# Designing a minibinder against a pyridoxamine 5'-phosphate oxidase domain protein

The target was the pyridoxamine 5'-phosphate oxidase N-terminal domain-containing protein from Desulfarculaceae.

Target sequence: MLEDMLALVRGNHLCVLATVHQGEPHTSLMAYLSGEGGRRVYLITSSQTQKYRNVLAEPRVSLLIDDRREAAQVGAVKALSLSGACAPAPPEEQEELKARFARELSHLAGIVADPAAVVLAVQVRAMQLLAGPTQSSYVELD

Starting binder sequence: MSEEELRKIFEELIEIAKELAKESGDHDDVEEIEYKFYANPEGIEEAIAAALELIERLLKKMQ

Here is the predicted structure of the unmutated complex.
């Protein structure tokens, strides 16, 4: 159950990020890398975006990950909702995390090279997996 | 035109859009185009078209 959820985090690199601006939801397509076996998610964005300002003002975020590109059919699609706290990664970790994005996600060169680029870290607090039309699992993480 | 040449054009258009966004604050719109291209790199021509449309919209806002 938890391992299936963590495997989905580790095995995918696109998500939808949900942030809040003054009570209003905002969603963005994002690329991500996983850390801590799937318990942490790294995102990269320009510090000049509204999504970045949203995170600074309200760190509670949600992520949606799915495997629709790998699924054999629509009924086999798995969808994973993550909730957690998001903040800029510590300054001392930024350069290595950006290098990791550049090495592992080959088409992000413009985003990674932007002088305003900042890596965000999401500490995952809970996950909900939908693994078919009728199967749902929920886990809280410590 | 080669795929590499198209990618260079796309990158230049994104840099132009970023410069224009400094005045309008539309940085999320620029970044969305970049992530959509990441999600579907075979769609480079569509990405170029989207970047051109964004640039046109940003230029109109500055009038």
């Amino acid at each position: 159950m938890l391992e299936d959820m963590l495997a989905l985090v580790r095995g995918n690199h696109l998500c939808v990020l949900a942030t809040v601006h003054q009570g209003e939801p905002h969603t963005s397509l994002m690329a991500y890398l996983s850390g801590e076996g799937g318990r942490r998610v790294y995102l990269i964005t320009s510090s000049q975006t509204q999504k970045y300002r949203n995170v600074l003002a309200e760190p509670r975020v949600s992520l949606l990950i799915d495997d629709r590109r790998e699924a054999a059919q629509v009924g086999a699609v798995k969808a994973l909702s993550l909730s957690g706290a998001c903040a800029p990664a510590p300054p001392e970790e930024q350069e290595e995390l950006k290098a990791r994005f550049a090495r592992e996600l080959s088409h992000l060169a413009g985003i990674v090279a932007d002088p305003a680029a900042v890596v965000l870290a999401v500490q995952v607090r809970a996950m909900q997996l939908l693994a078919g039309p009728t199967q749902s699992s929920y886990v809280e993480l410590d | 035109m080669s795929e590499e040449e198209l990618r260079k054009i796309f990158e230049e258009l994104i840099e132009i859009a970023k410069e224009l966004a400094k005045e309008s604050g539309d940085h999320d719109d620029v970044e969305e185009i970049e992530y959509k291209f990441y999600a579907n790199p075979e769609g480079i021509e569509e990405a170029i078209a989207a970047a051109l449309e964004l640039i046109e919209r940003l230029l109109k806002k500055m009038q």

All structures here were predicted, and every outcome was computed from the modelled interface rather than measured.

## 1. Y to K at position 35

Y35, on the binder's second helix, lay against target L29, M30, A31, L108 and I111 and hydrogen bonded to the backbone of target I44. With lysine in its place, the mutant ranked far worse than the starting design. It could not be placed reliably on the target, so its contacts were unknown. A flexible, charged side chain probably suited this hydrophobic pocket poorly.

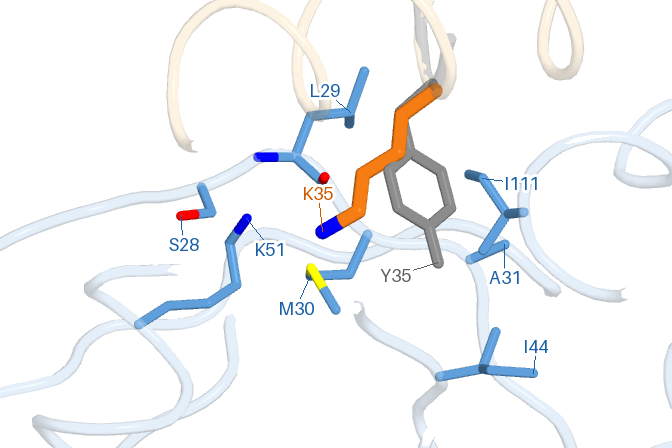
Y to K at position 35, overlaid on the earlier pose, with the old side chain gray, the new one orange and target S28, L29, M30, A31, I44, K51 and I111 blue. These views use one predicted model apiece and draw its polar contacts as dashes; the text follows the consensus of the predictions, so the two can differ.

## 2. Y to H at position 35

Histidine replaced the same binder tyrosine, which filled the pocket and bonded to target I44. Computed binding went down sharply. H35 touched the same hydrophobic residues but bonded to the backbone of target A31 instead, while binder E32 gained a hydrogen bond to the backbone of target L29. These bonds apparently could not compensate for a smaller, more polar ring.

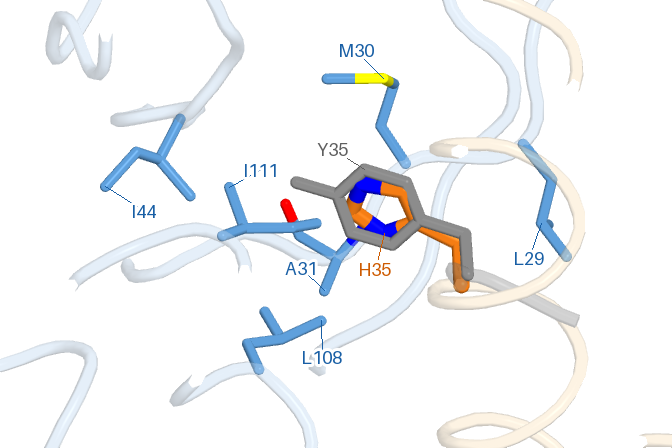
Y to H at position 35, with target L29, M30, A31, I44, L108 and I111.

## 3. E to V at position 31

Binder E31, on the second helix, rested against target T45, hydrogen bonded to it and to the backbone of target S46, and formed a salt bridge with target K51. Its replacement by valine was expected to reduce affinity greatly. No dependable binding arrangement emerged, plausibly because a short, nonpolar side chain could supply neither the hydrogen bonds nor the charge.

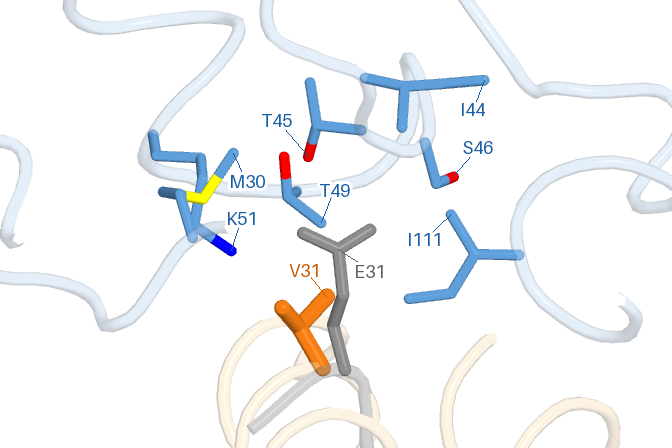
E to V at position 31, overlaid on the earlier pose, with target T45, S46, T49 and K51.

## 4. K to F at position 18

Phenylalanine replaced K18, which reached from the binder's first helix to form a salt bridge with target D114. The mutant ranked far lower than the starting design. F18 settled against target G110 and I111, and other contacts shifted: binder H27 traded target T49 for S46, binder E31 and E34 gained target I111 and L108 respectively, and binder P41 left target H107. The new packing seemed a poor substitute for the charge pair.

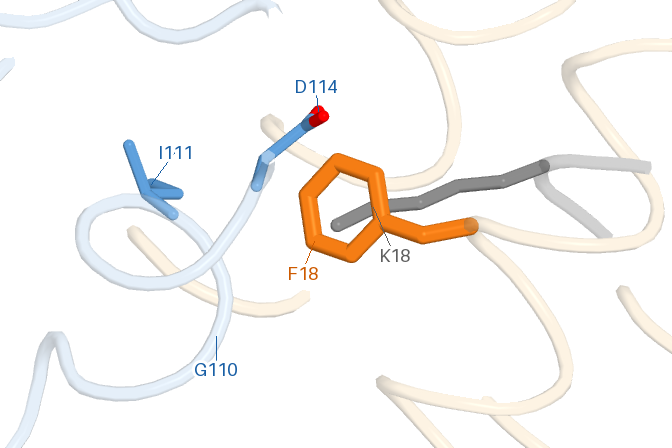
K to F at position 18, with target G110, I111 and D114.

## 5. R to G at position 7

R7, on the binder's first helix, hydrogen bonded to target H107. Replacing it with glycine left predicted affinity essentially unchanged, and the starting design was retained. G7 had no consistent contact with the target, which suggested that the arginine's bond contributed little, as is common for flexible surface side chains.

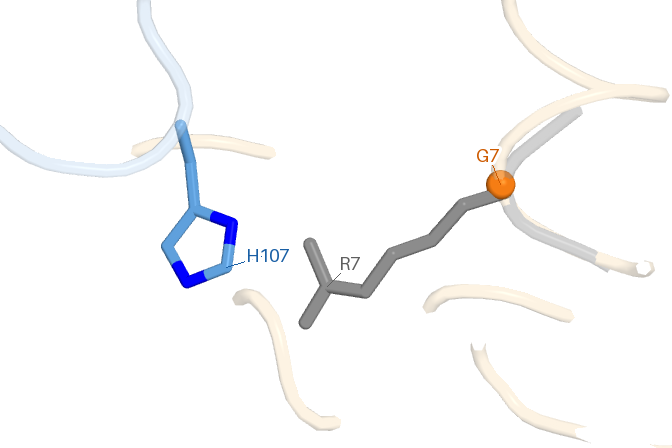
R to G at position 7, with target H107.

## 6. E to Q at position 34

Glutamine replaced binder E34, a second-helix residue lying against target I111. The mutant ranked better and became the best design so far. Q34 touched the same isoleucine, so the contacts alone did not explain the gain. A neutral amide may have been easier to accommodate beside a hydrophobic residue than a similarly sized carboxylate.

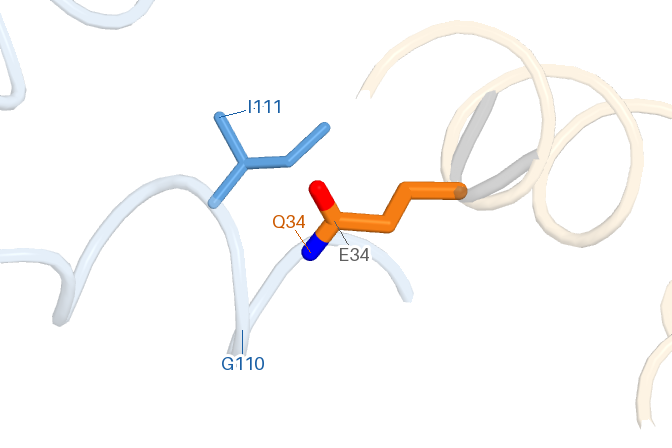
E to Q at position 34, with target G110 and I111.

## 7. P to A at position 41

In the design now carrying Q34, alanine replaced P41, a binder loop residue that touched target H107. Predicted affinity decreased. A41 made no lasting target contact, binder R7 lost its bond to target H107, and binder Y38 exchanged target L14 and A31 for I111. Besides providing its own contact, the rigid proline may have helped position the end of the second helix.

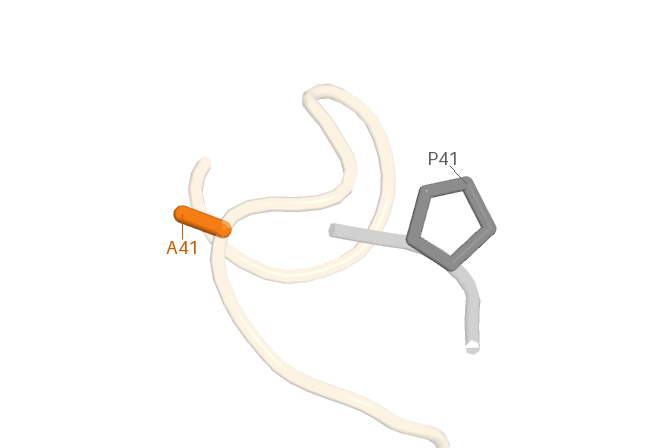
P to A at position 41, with the earlier binder overlaid on the new pose and no target residue near enough to draw.

## 8. Y to L at position 35

Leucine was tried in place of binder Y35, whose ring occupied the hydrophobic pocket and whose hydroxyl reached target I44. The mutant ranked far worse than the best design so far. L35 kept target L29, A31 and I111 but lost M30, L108 and the I44 bond. Binder R7, Y38 and A39 also lost contacts. Hydrophobicity alone seemed insufficient without the ring's reach and flat shape.

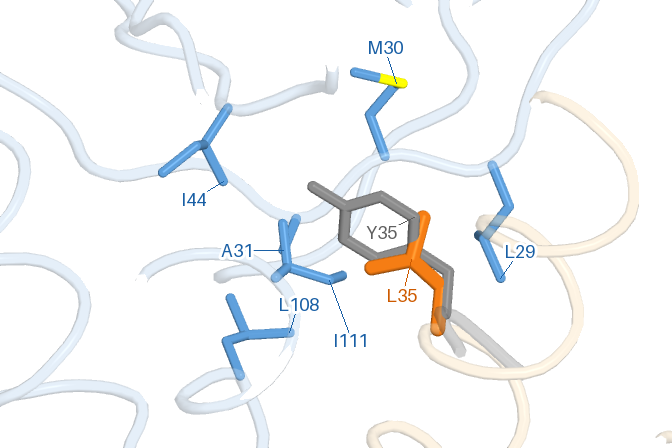
Y to L at position 35, with target L29, M30, A31, I44, L108 and I111.

## 9. E to Y at position 31

Tyrosine replaced binder E31, the partner of target T45, S46 and K51. Computed binding went down steeply, and the binder's placement became uncertain. Although tyrosine can hydrogen bond, its bulky, neutral ring probably could not reproduce the interactions of a carboxylate at this polar site.

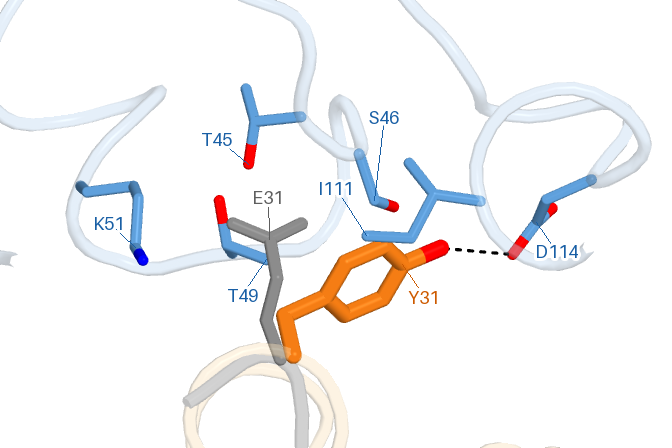
E to Y at position 31, with target T45, S46, T49, K51, I111 and D114.

## 10. E to N at position 31

Binder E31, with its bonds to target T45, S46 and K51, was next changed to asparagine. This mutant ranked far lower than the best design so far and yielded no trustworthy complex. Polarity was apparently not enough, since asparagine is shorter than glutamate and has no charge for a salt bridge.

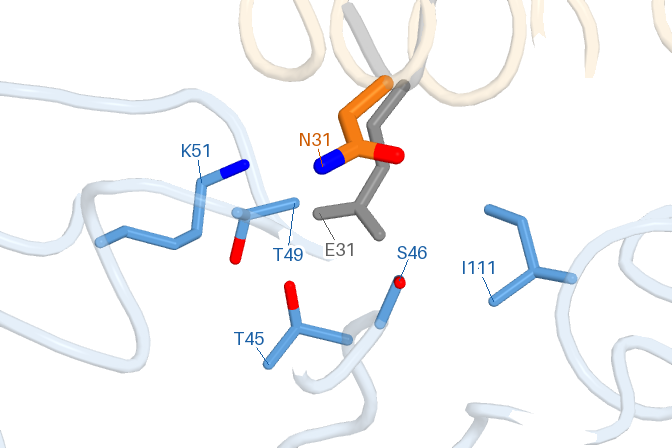
E to N at position 31, overlaid on the earlier pose, with target T45, S46, T49, K51 and I111.

## 11. A to S at position 39

A39, near the end of the binder's second helix, touched target L14 and hydrogen bonded through its backbone to target R69. Serine here was expected to reduce affinity. S39 preserved both interactions. Binder R7 lost its bond to target H107, but that bond had seemed dispensable, so the contacts offered no clear explanation. Placing a hydroxyl against leucine may have carried a cost.

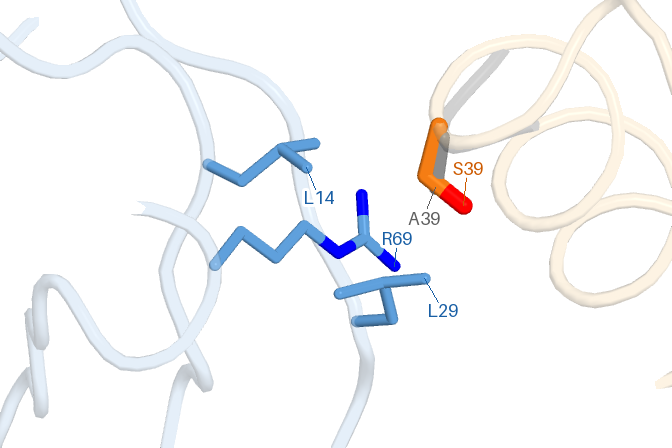
A to S at position 39, with target L14, L29 and R69.

## 12. Y to I at position 35

Isoleucine replaced binder Y35 in the pocket lined by target L29, M30, A31, L108 and I111. Predicted affinity decreased greatly, and the modelled complex was too uncertain to assign contacts. Like leucine, isoleucine lacks both ring and hydroxyl, and its branching near the backbone may have further limited its fit.

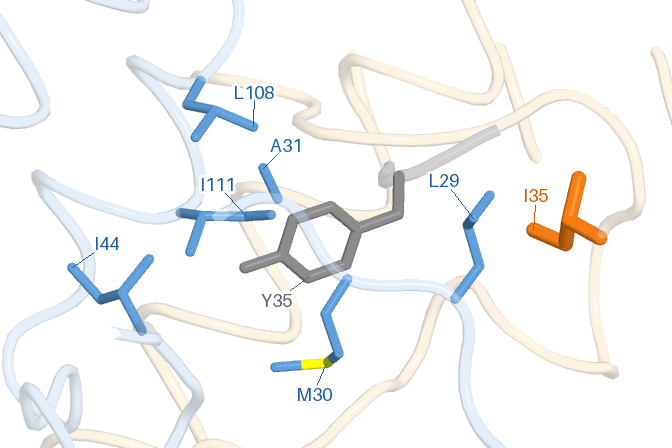
Y to I at position 35, overlaid on the earlier pose, with target L29, M30, A31, I44, L108 and I111.

## 13. E to P at position 31

Proline took the place of binder E31, which linked the second helix to target T45, S46 and K51. The mutant ranked far worse, with no reliable position on the target. Losing the carboxylate was the likely cause, as in the other replacements here, and proline may also have distorted the helix.

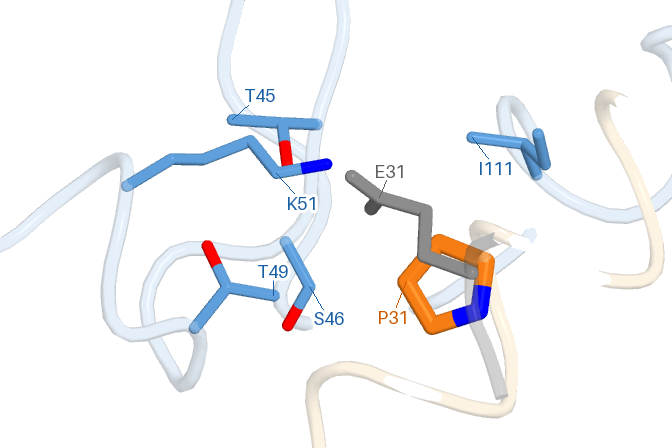
E to P at position 31, with target T45, S46, T49, K51 and I111.

## 14. Q to K at position 34

Binder Q34, resting against target I111, was changed to lysine. Computed binding went down by a wide margin, and glutamine stayed. No credible pose was available to show why. Since glutamine outranked both glutamate and lysine, this spot may have preferred a neutral side chain to either charge.

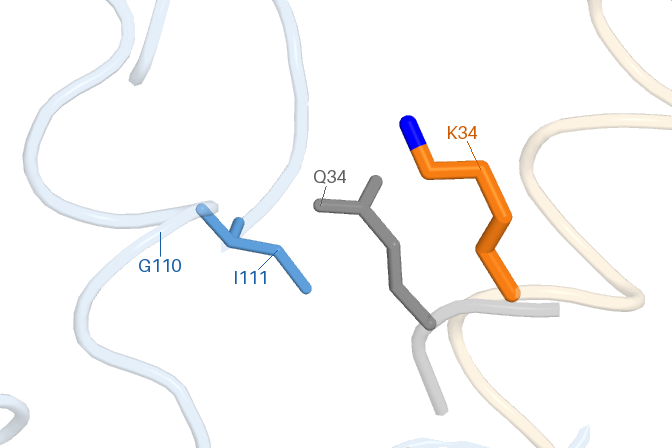
Q to K at position 34, with target G110 and I111.

## 15. Y to F at position 38

Y38, on the binder's second helix, sat among target L14, A31, L105, H107 and L108. With phenylalanine there, predicted affinity increased, and the replacement was carried forward alongside Q34. F38 kept the hydrophobic contacts and touched target H13 instead of H107, while binder F37 picked up target H107. The tyrosine had made no hydrogen bond to the target, so removing its hydroxyl probably suited this leucine-rich patch.

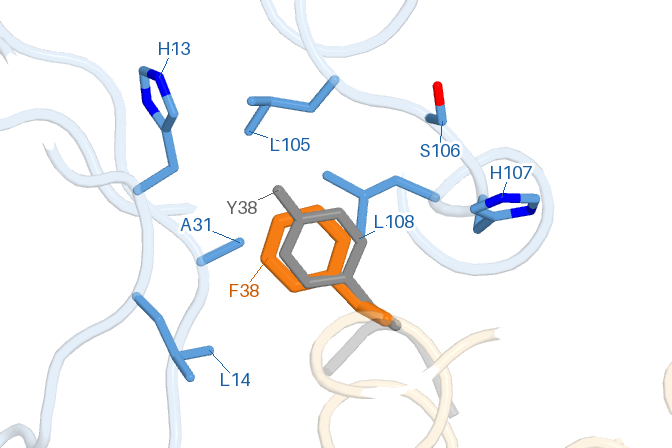
Y to F at position 38, with target H13, L14, A31, L105, S106, H107 and L108.

## 16. E to Y at position 31

Tyrosine was tried again at binder position 31, now with both Q34 and F38 present and with E31 still bonded to target T45, S46 and K51. The mutant ranked far lower than the best design so far. Its binding geometry was again unresolved, suggesting that F38 had not relieved the dependence on glutamate.

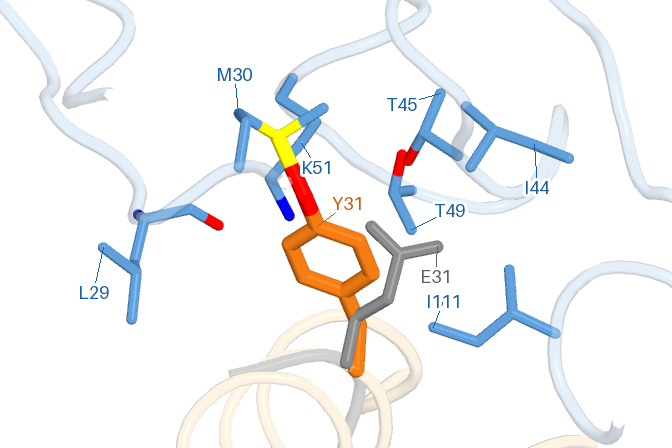
E to Y at position 31, with target L29, M30, I44, T45, T49, K51 and I111.

## 17. V to I at position 30

Isoleucine replaced binder V30, a second-helix residue with no persistent target contact. Computed binding went up, making this mutant the best design so far. I30 also stayed clear of the target, but binder S24 now lay against target T49 and Q50 and hydrogen bonded to the latter. The effect was probably indirect, with the larger side chain adjusting the binder's internal packing and bringing S24 closer.

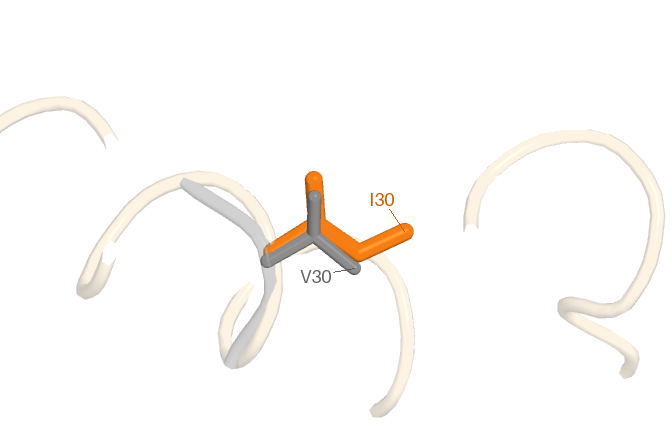
V to I at position 30, with no target residue near enough to draw.

## 18. E to Y at position 11

E11, on the binder's first helix, only grazed target G110. The tyrosine mutant ranked about level with the best design so far and was not kept. Y11 touched target A109 and G110 and hydrogen bonded to the backbone of target H107. Binder Q34 also gained contact with target G110 and a bond to the backbone of target I111. The cost of removing water from these groups may have offset the added interactions.

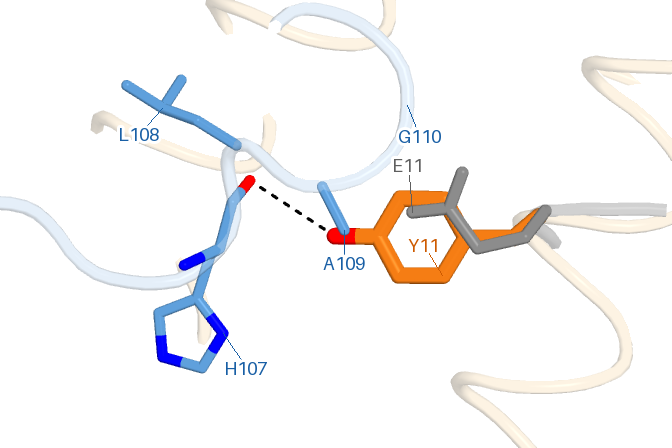
E to Y at position 11, with target H107, L108, A109 and G110.

## 19. Y to F at position 35

Phenylalanine replaced binder Y35, which filled the hydrophobic pocket and bonded to the backbone of target I44. Predicted affinity decreased, and tyrosine was retained. F35 kept the pocket contacts and touched I44 but could not hydrogen bond to it, and binder S24 lost its contacts with target T49 and Q50. Unlike the hydroxyl at binder position 38, this one had a partner, which likely explained the opposite outcomes.

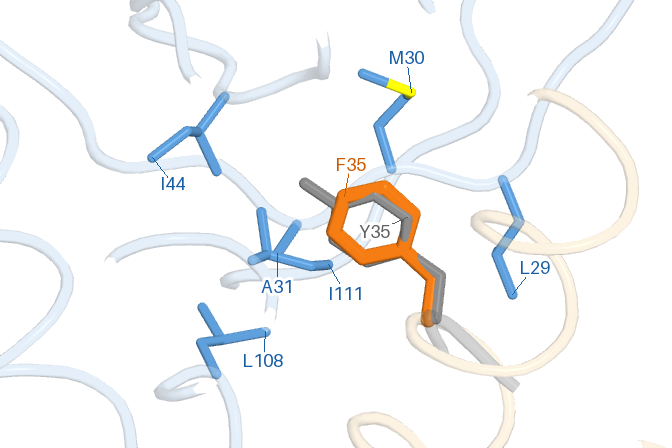
Y to F at position 35, with target L29, M30, A31, I44, L108 and I111.

## The final design and what the predictions favored

The best design overall was mutant 17, combining V to I at position 30, E to Q at position 34 and Y to F at position 38. It ranked far better than the starting design, and its interface was predicted with confidence.

Final binder sequence: MSEEELRKIFEELIEIAKELAKESGDHDDIEEIQYKFFANPEGIEEAIAAALELIERLLKKMQ

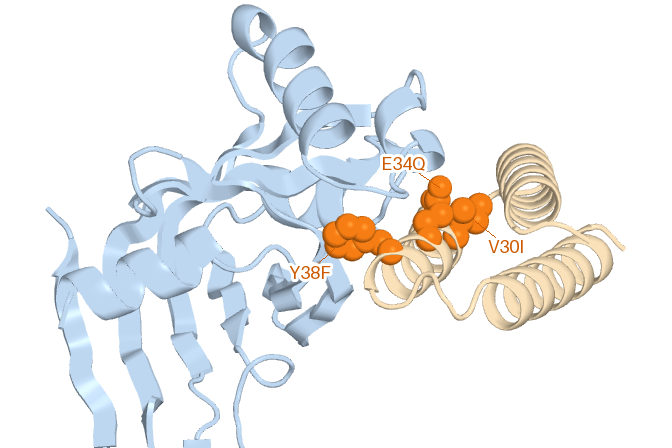
The whole final complex, with the target pale blue, the binder pale orange and side chains that differ from the start as orange spheres.

The predictions favored a binder whose second helix presented glutamate at position 31 to target T45, S46 and K51, and tyrosine at position 35 to the hydrophobic pocket and the backbone of target I44. Every replacement tried at either position ranked far worse, except phenylalanine at 35, which cost less. Binder H27 and D28 also met the target around Q48 to K51, but were never varied.

Around these anchors, computed binding was best with phenylalanine at binder position 38 against the target's leucines, neutral glutamine at 34, and isoleucine at 30 in an apparently supporting role. It also favored keeping binder K18 opposite target D114, nonpolar A39 against target L14, and P41 in the binder's loop. Positions 7 and 11 tolerated the replacements tried, without benefit.

The predictions argued against placing a charge at position 34, setting unpaired hydroxyls against hydrophobic patches, trading a salt bridge for nonpolar contact, or giving up either the carboxylate at 31 or the tyrosine's ring and hydroxyl at 35.